Client: The target is a transposase from Pseudomonadota, possibly just one domain of it.

Target sequence: MPMDIDGLSFEELLELNQRVVARLKMLESMQAHLEMMRFHPGQRVSFAHQGGRLMGTVVKYNRKTVTVVTDNHQSWNVPPHLLSPVKDARPTQPQQPTSDKKQLR

Starting minibinder: NEEEEEEEEEEETEEEREIVEEPVNEFLEEFEEELIKEYKRTGKIGEGLLRYLAKHLRKLKEKGESPRYLRKIRLFMRLFRKKLEEIKAAQ

Folding the sequences together gives this model.
């Protein structure tokens, strides 16, 4: 249902905006939590980095990211919406990222 | 006919429950204050979020998402609802 905001005072609009922002943050966080659960500890995944893709294995969930250990044993914290599953692949020769313990944003 | 496809059972392991419960706890730790404000204003806690989750689960099932993922979402919703009631009862 559309809401009629044209009759609201400045203070009422400010309060409404604060509630909208809070709700959006809540929904965004809920979506991130649900997306993290797409990935299981031990699952093979990939994510984009520096024009290529890194492959690794899911280790754990964090607050807003999933920890992935790449094939060259580097640790990455990756937002779940940036991860892709990798079908039936087994750990193989490592791909070389240079950073560790970085959040991918 | 009810949900017959539960071939996975709900034989969750302790590890599987901890994996799902952790996201529930993380969410509530971040947003408990906002949820309590909603409760004091409306008499309801997290109702819109529960409806969002139910709708999302239905869409995932229609898309043919894996039973493992669907089971984890159902577990998440169950734990989330339980903890919301605990927060409500503490008010």
């Amino acid at each position: 249902m559309p809401m009629d905001i044209d009759g609201l005072s400045f203070e009422e609009l400010l309060e409404l905006n604060q509630r909208v922002v809070a709700r959006l943050k809540m929904l965004e966080s809920m979506q991130a939590h649900l997306e993290m659960m797409r990935f299981h500890p031990g699952q093979r995944v990939s994510f984009a980095h520096q024009g290529g893709r890194l492959m690794g294995t899911v280790v754990k969930y964090n607050r807003k990211t999933v920890t992935v250990v790449t094939d060259n044993h580097q640790s990455w914290n990756v937002p779940p919406h940036l991860l892709s599953p990798v079908k039936d692949a087994r750990p193989t020769q490592p791909q070389q990222p240079t950073s560790d313990k970085k959040q991918l944003r | 006919n009810e949900e017959e496809e539960e071939e996975e059972e709900e034989e969750e392991t302790e590890e599987e429950r901890e994996i799902v419960e952790e996201p529930v706890n993380e969410f509530l730790e971040e947003f408990e204050e906002e949820l309590i404000k909603e409760y004091k204003r409306t008499g309801k806690i997290g109702e819109g979020l529960l409806r969002y989750l139910a709708k999302h689960l239905r869409k995932l099932k229609e898309k043919g998402e894996s039973p493992r993922y669907l089971r984890k979402i159902r577990l998440f919703m169950r734990l989330f609802r339980k903890k919301l009631e605990e927060i409500k009862a503490a008010q």

Consultant: All structures and binding outcomes discussed here come from a model, and none is a measurement.

Client: What happens when the binder takes F31Y, E34D, E65N and F76D?

Consultant: Predicted affinity decreases sharply, and the model cannot place the binder reliably. Originally, F31 and E34 lie against target M26, E65 forms a salt bridge with target R38, and F76 covers target M30 and M37. A charged aspartate seems ill suited to those greasy methionines, but the four replacements cannot be judged separately. The starting design remains the running best.

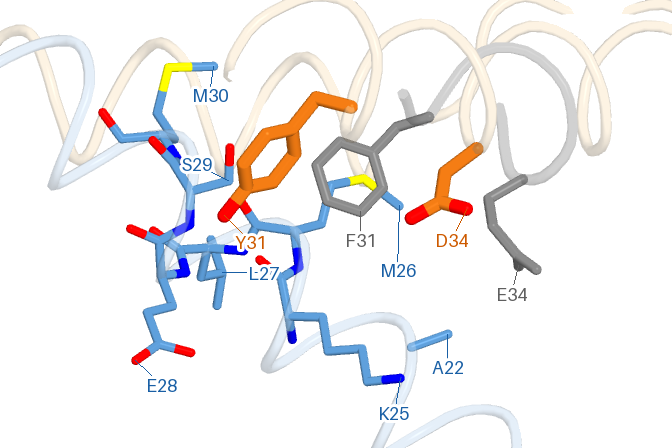
Binder F31Y and E34D near target A22, K25, M26 and S29, with old side chains gray, new ones orange and target residues blue. These views use one predicted model apiece and draw its polar contacts as dashes; the description keeps to bonds found in a majority of the models.

Client: What about H56F, in the binder's second helix?

Consultant: It is expected to help, and joins the running best. Both rings rest on target L34, but phenylalanine is less polar and probably makes a better partner for leucine. Elsewhere, binder G48 gains a backbone hydrogen bond to target R23, while binder P23 loses one to target H33.

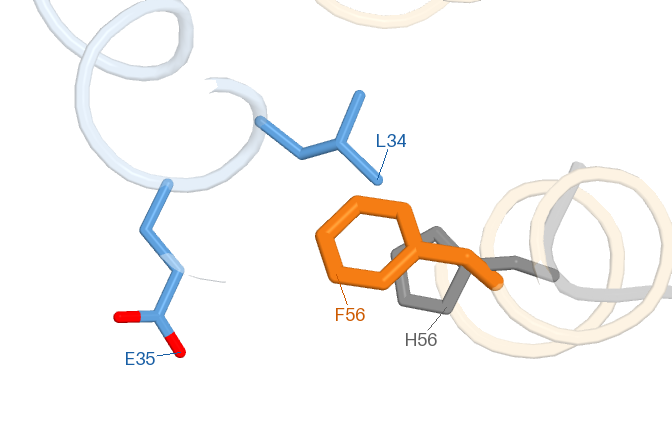
Binder H56F beside target L34 and E35.

Client: And L53I, in the same helix?

Consultant: The calculation strongly disfavors it, so L53 stays. The leucine fits against target M30 and L34, whereas the variant has no dependable binding position. Isoleucine is just as hydrophobic but branches nearer the backbone, which suggests that shape matters here.

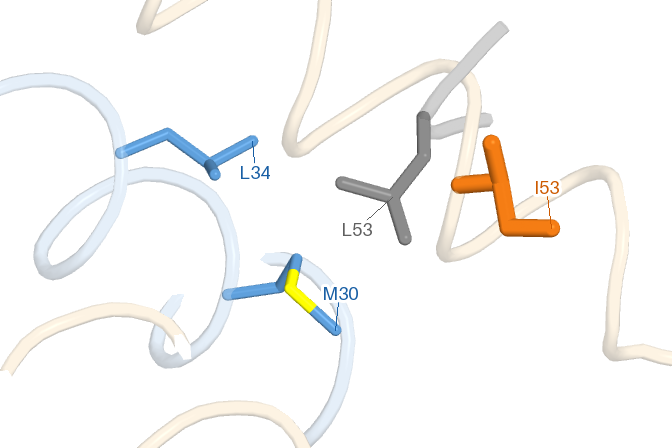
Binder L53I with target M30 and L34.

Client: How does the combination of P23F, R41E, L60A and K72Y fare?

Consultant: Predicted affinity is lower, and the set is dropped. F23 extends the proline's contact with target H33 to M36, M37 and Y61. E41 removes a like-charge pairing with target R19 but hardly reaches it, and A60 gives up a faint contact with target R38. Y72 still leans on target M37, yet lacks the lysine's hydrogen bonds to that residue's backbone, H40 and Y61. Those losses may outweigh the added packing.

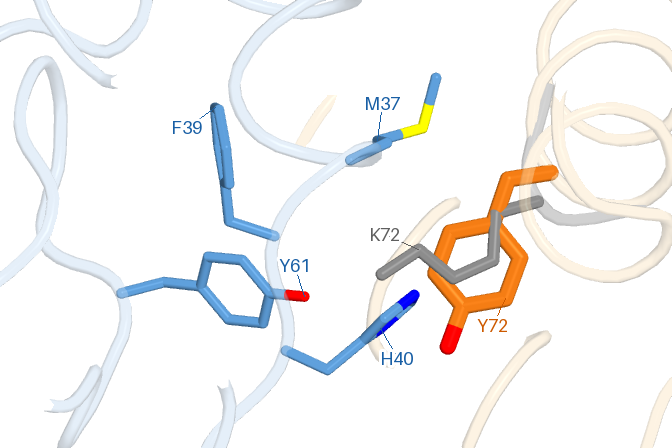
Binder K72Y among target M37, H40 and Y61.

Client: What does F31Y do by itself?

Consultant: It is expected to hurt badly, and is not kept. In the first helix, F31 lies across target K25, M26 and S29. Tyrosine adds only a hydroxyl, yet no credible complex emerges, and the old contacts do not explain why.

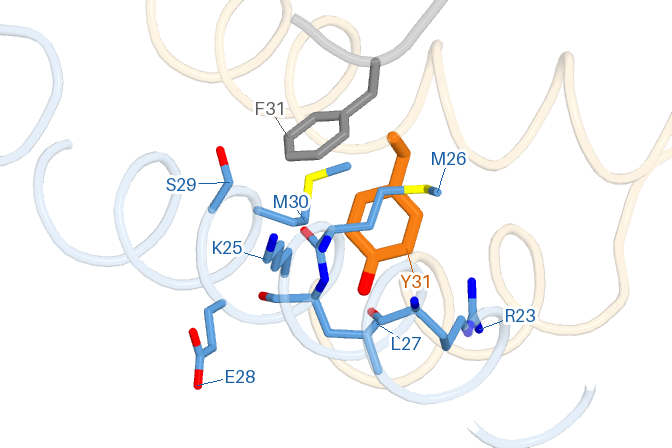
Binder F31Y next to target K25, M26 and S29.

Client: Take P23V, E26G, K72E and F80Y together.

Consultant: Predicted affinity is about the same, so the running best stands. V23 adds target M37 and Y61 to its contact with H33, G26 replaces a glutamate that only grazed the target, and Y80 stays on target M30. E72 retains just the hydrogen bond to target H40. Gains and losses may cancel, but lysine at 72 is evidently dispensable in this company.

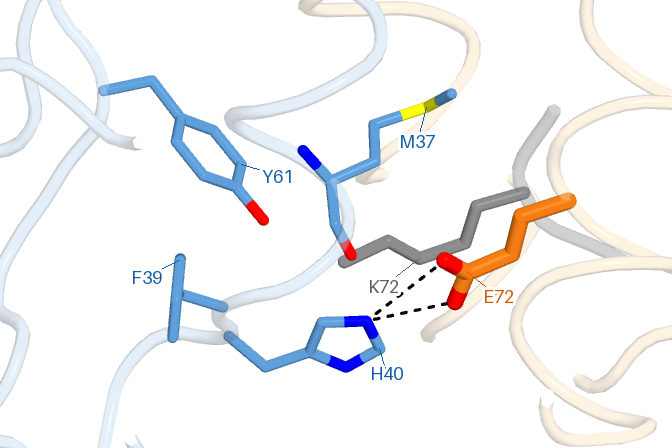
Binder K72E near target M37, H40 and Y61.

Client: What is the effect of E26P?

Consultant: Predicted affinity decreases, and E26 is retained. The glutamate only brushes target H33, N62 and R63, and the proline makes no lasting contact. Binder G48 also loses its hydrogen bond to target R23. Since glycine was tolerated here in the previous round's mixture, the likelier problem is proline disturbing the first helix.

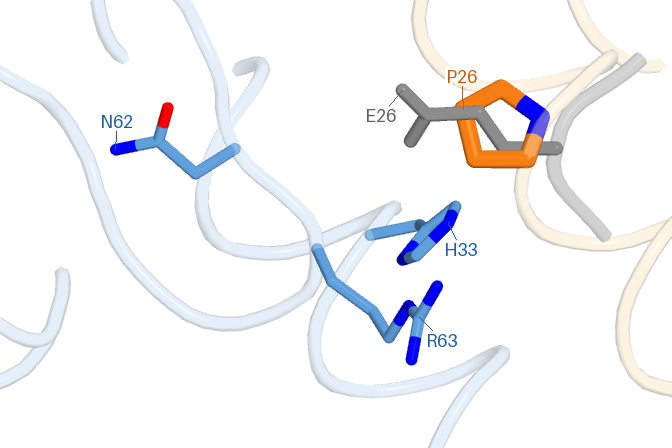
Binder E26P with target H33, N62 and R63.

Client: And E65Q, in the loop between the second and third helices?

Consultant: Predicted affinity is much lower, so the glutamate stays. E65 pairs with target R38, while the variant finds no convincing placement. Glutamine has nearly the same size without the charge, pointing to the salt bridge as an anchor. That could also contribute to the first round's result, which included neutral asparagine here.

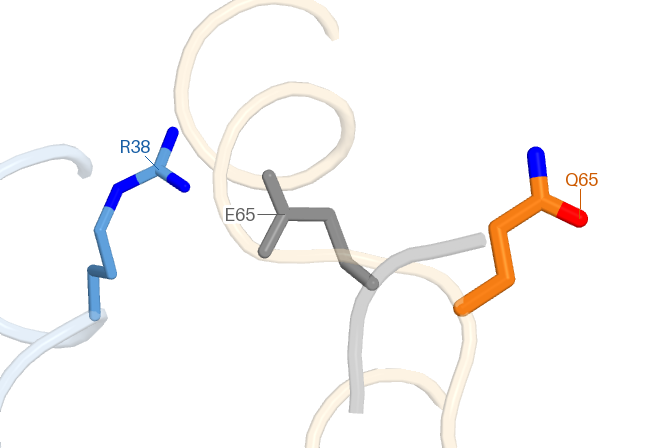
Binder E65Q and target R38.

Client: What comes of F27W, E30Q, K72Y and F80Y?

Consultant: This set is heavily disfavored by the calculation and is discarded. Beforehand, F27 nestles among target M26, S29, M30 and H33, E30 skims target S29 and R63, K72 bonds around target M37, and F80 touches target M30. Tryptophan might crowd the site at 27, but without a trustworthy structure no single cause can be identified.

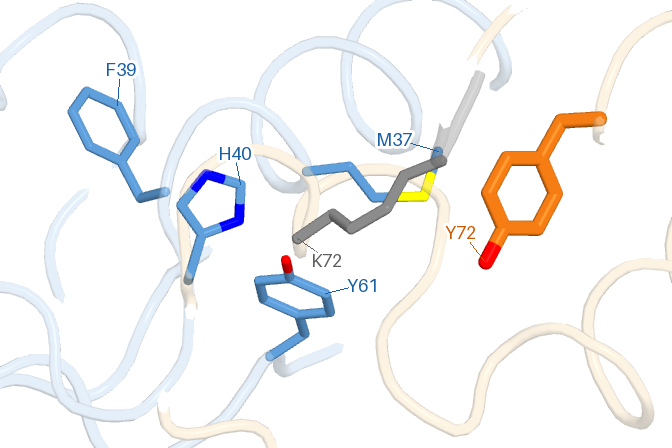
Binder K72Y alongside target M37, H40 and Y61.

Client: How about V20Q, E26M, Y69W and F80L?

Consultant: Together they are expected to hurt a great deal, and none is carried forward. The binder shifts on the target. Q20 gives up valine's contact with target M37, and L80 no longer holds target M30. W69 still meets target M37 but loses tyrosine's hydrogen bond to the L34 backbone and its packing against R38. New contacts, including binder M26 on target H33, apparently fail to compensate.

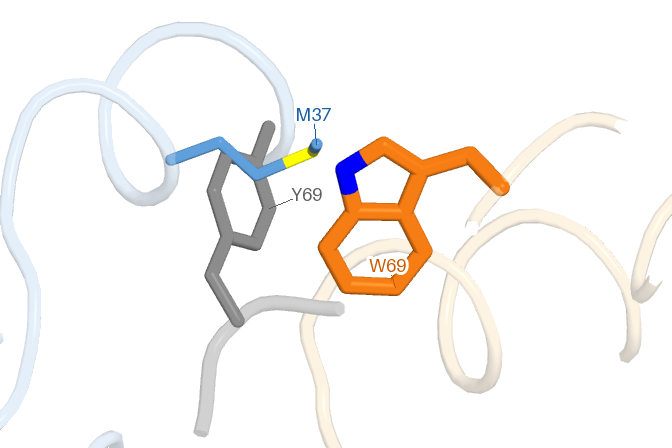
Binder Y69W beside target M37.

Client: What does K72Y do alone?

Consultant: Predicted affinity falls steeply, leaving the running best unchanged. From the third helix, lysine hydrogen-bonds to target H40, Y61 and the M37 backbone; with tyrosine, the binding position becomes uncertain. Because glutamate was tolerated in a mixture, a bulky, rigid ring is a more plausible culprit than the missing positive charge.

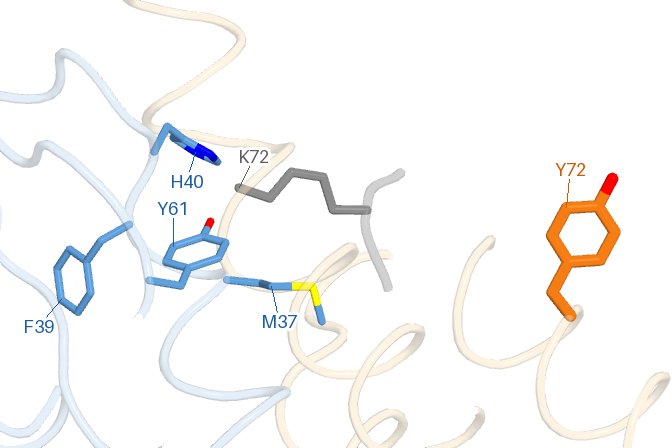
Binder K72Y facing target M37, H40 and Y61.

Client: And Y69D, one helical turn away?

Consultant: The calculation disfavors it by a wide margin, so Y69 remains. Tyrosine does two jobs, laying its ring against target M37 and R38 and hydrogen-bonding to the backbone of target L34. Aspartate yields no reliable complex. It could complement the arginine's charge, but is probably too short and polar for those jobs.

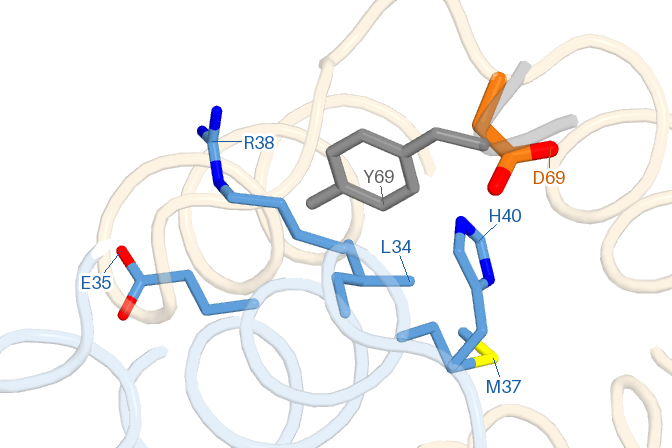
Binder Y69D with target L34, M37 and R38.

Client: What follows from E16D, P23H, E30D and F31Y?

Consultant: Predicted affinity increases, and all four enter the running best. Position 16 has no steady target contact either way. H23 hydrogen-bonds to target H33 and also reaches M36, M37 and Y61. D30 turns a glancing contact with target R63 into a salt bridge. Y31 preserves the phenylalanine's packing and adds a hydrogen bond to the target K25 backbone. A few contacts disappear, including binder G48's bond to target R23.

No one replacement can take the credit. F31Y alone was strongly disfavored, so its effect seems to depend on its companions.

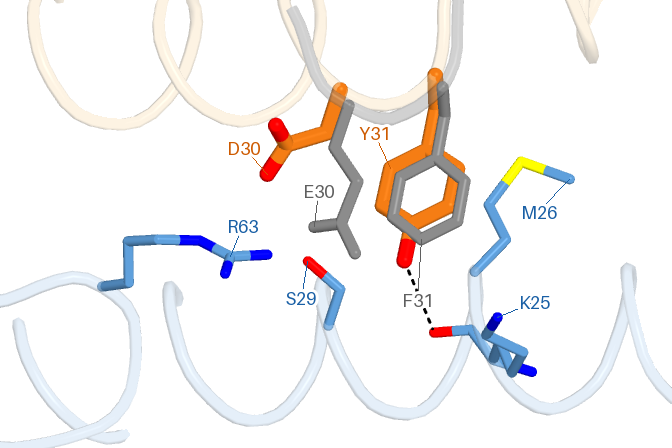
Binder F31Y and E30D with target K25, M26, S29 and R63.

Client: From there, what does F56I do?

Consultant: It is expected to hurt, and F56 is kept. Phenylalanine now spans target L34 and E35, while isoleucine reaches only L34. Binder H23 also loses target Y61, although binder Y52 gains a hydrogen bond to target Q31. With the earlier histidine result, this suggests that position 56 benefits from being both broad and nonpolar.

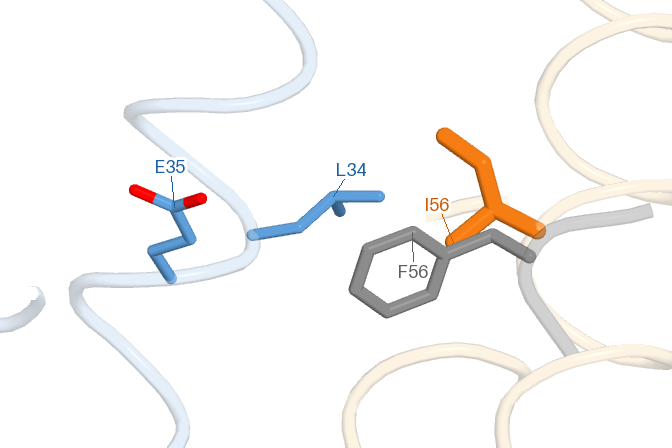
Binder F56I against target L34 and E35.

Client: What about V24L, E34F, I73V and F80M?

Consultant: Predicted affinity is essentially unchanged, and the set is not adopted. Position 24 stays clear of the target. F34 widens the glutamate's contact with target M26 to include A22 and R23, V73 keeps isoleucine's contact with target L34, and M80 only grazes target M30. Extra packing at 34 may offset the loss at 80.

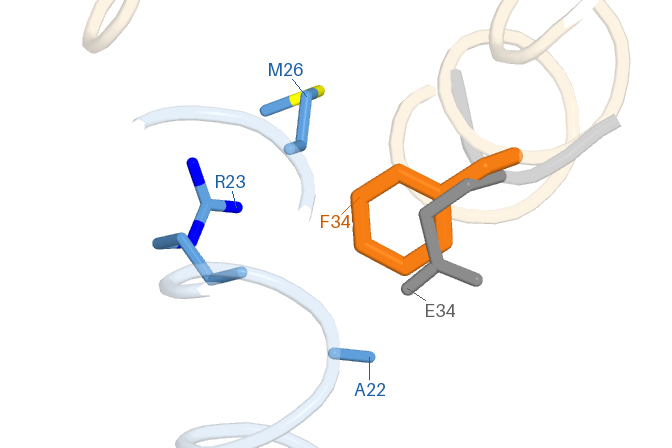
Binder E34F with target A22, R23 and M26.

Client: How do H23P, R51K, F56H and K72Q turn out?

Consultant: Predicted affinity is far lower, so the running best holds. P23 loses the hydrogen bond to target H33 and the contacts with M36 and Y61. H56 keeps target L34 but loses E35, and Q72 lacks lysine's bond to the target M37 backbone. Neither residue at 51 engages the target. Undoing the favored H56F plausibly contributes, though the shares are unknown.

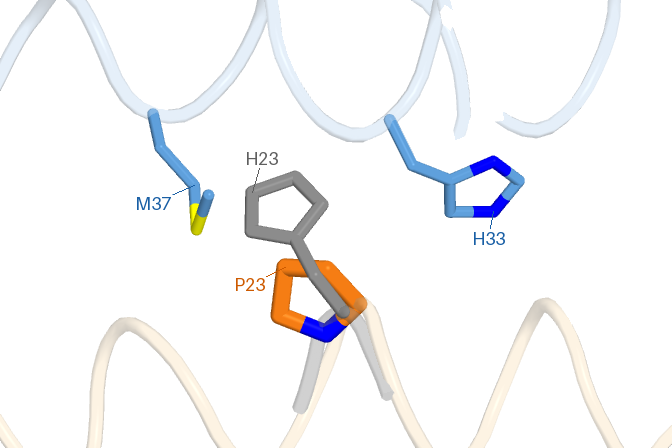
Binder H23P near target H33 and M37.

Client: And Y31H?

Consultant: The calculation disfavors it, and Y31 stays. Histidine still touches target M26 and S29 and forms a hydrogen bond to S29, but loses both the packing and the backbone bond at target K25. The smaller ring probably cannot span the patch that tyrosine covers in this design.

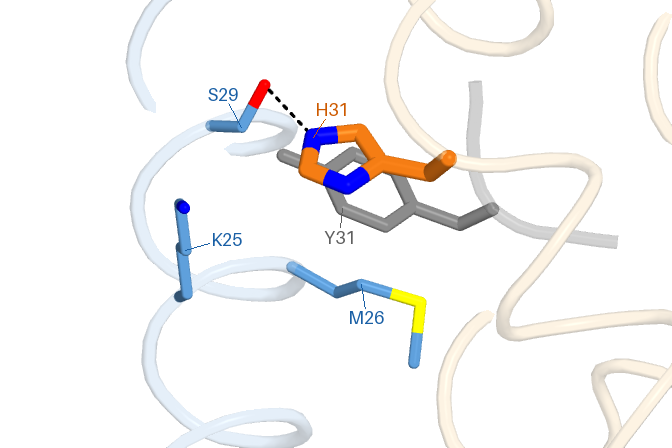
Binder Y31H beside target K25, M26 and S29.

Client: What happens with V20W, Y31M, G48Y and Y69Q?

Consultant: Predicted affinity decreases greatly, and the set is left behind. W20 contacts target M37 as valine did, and Y48 newly reaches target R23 and L27. However, M31 retains only target M26, and Q69 trades tyrosine's packing and bond to target L34 for a bond to the target M37 backbone. Binder E65 also loses its salt bridge with target R38. Weakening several apparent anchors at once probably outweighs the gains.

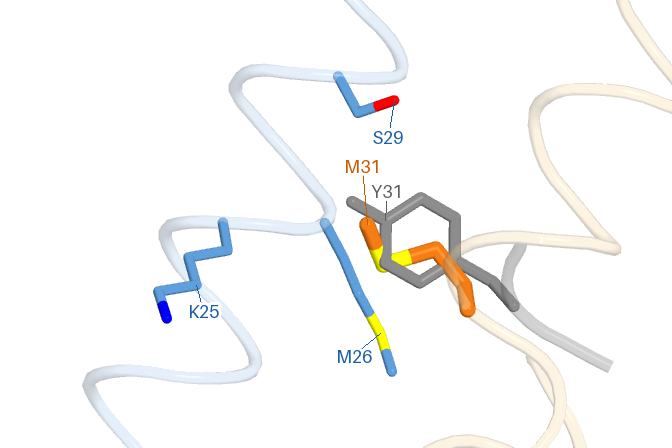
Binder Y31M with target K25, M26 and S29.

Client: Which design comes out best overall?

Consultant: The one from round thirteen, carrying E16D, P23H, E30D, F31Y and H56F. Its predicted affinity is higher than the starting design's, and its interface is modelled with confidence.

Final sequence: NEEEEEEEEEEETEEDREIVEEHVNEFLEDYEEELIKEYKRTGKIGEGLLRYLAKFLRKLKEKGESPRYLRKIRLFMRLFRKKLEEIKAAQ

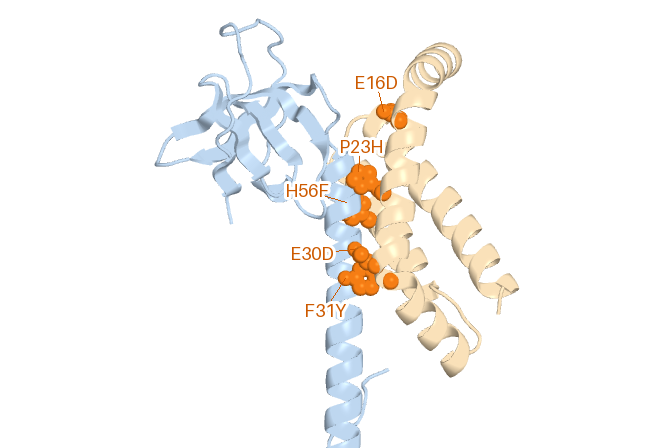
The whole final complex, with the target pale blue, the binder pale orange and side chains that differ from the start as orange spheres.

Client: What does this target want from a binder?

Consultant: The predictions favor hydrophobic cover for the target's helical stripe of M26, M30, L34 and M37. Binder F27, L49, Y52, L53, F56 and F76 supply much of it, with the clearest evidence for leucine at 53 and phenylalanine at 56.

Around that stripe, they favor a negative charge at binder 65 for target R38, and tyrosine at 69 to combine packing with a backbone hydrogen bond. Lysine suits 72, although glutamate is tolerated in one combination. Binder H23, D30 and Y31 are favored as a group, meeting target H33, R63 and K25 respectively.

The replacements to avoid, by these calculations, are proline at 26, isoleucine at 53 or 56, a neutral amide at 65, aspartate at 69 and tyrosine at 72. At 31, histidine is disfavored, and tyrosine is favored only alongside its accompanying replacements.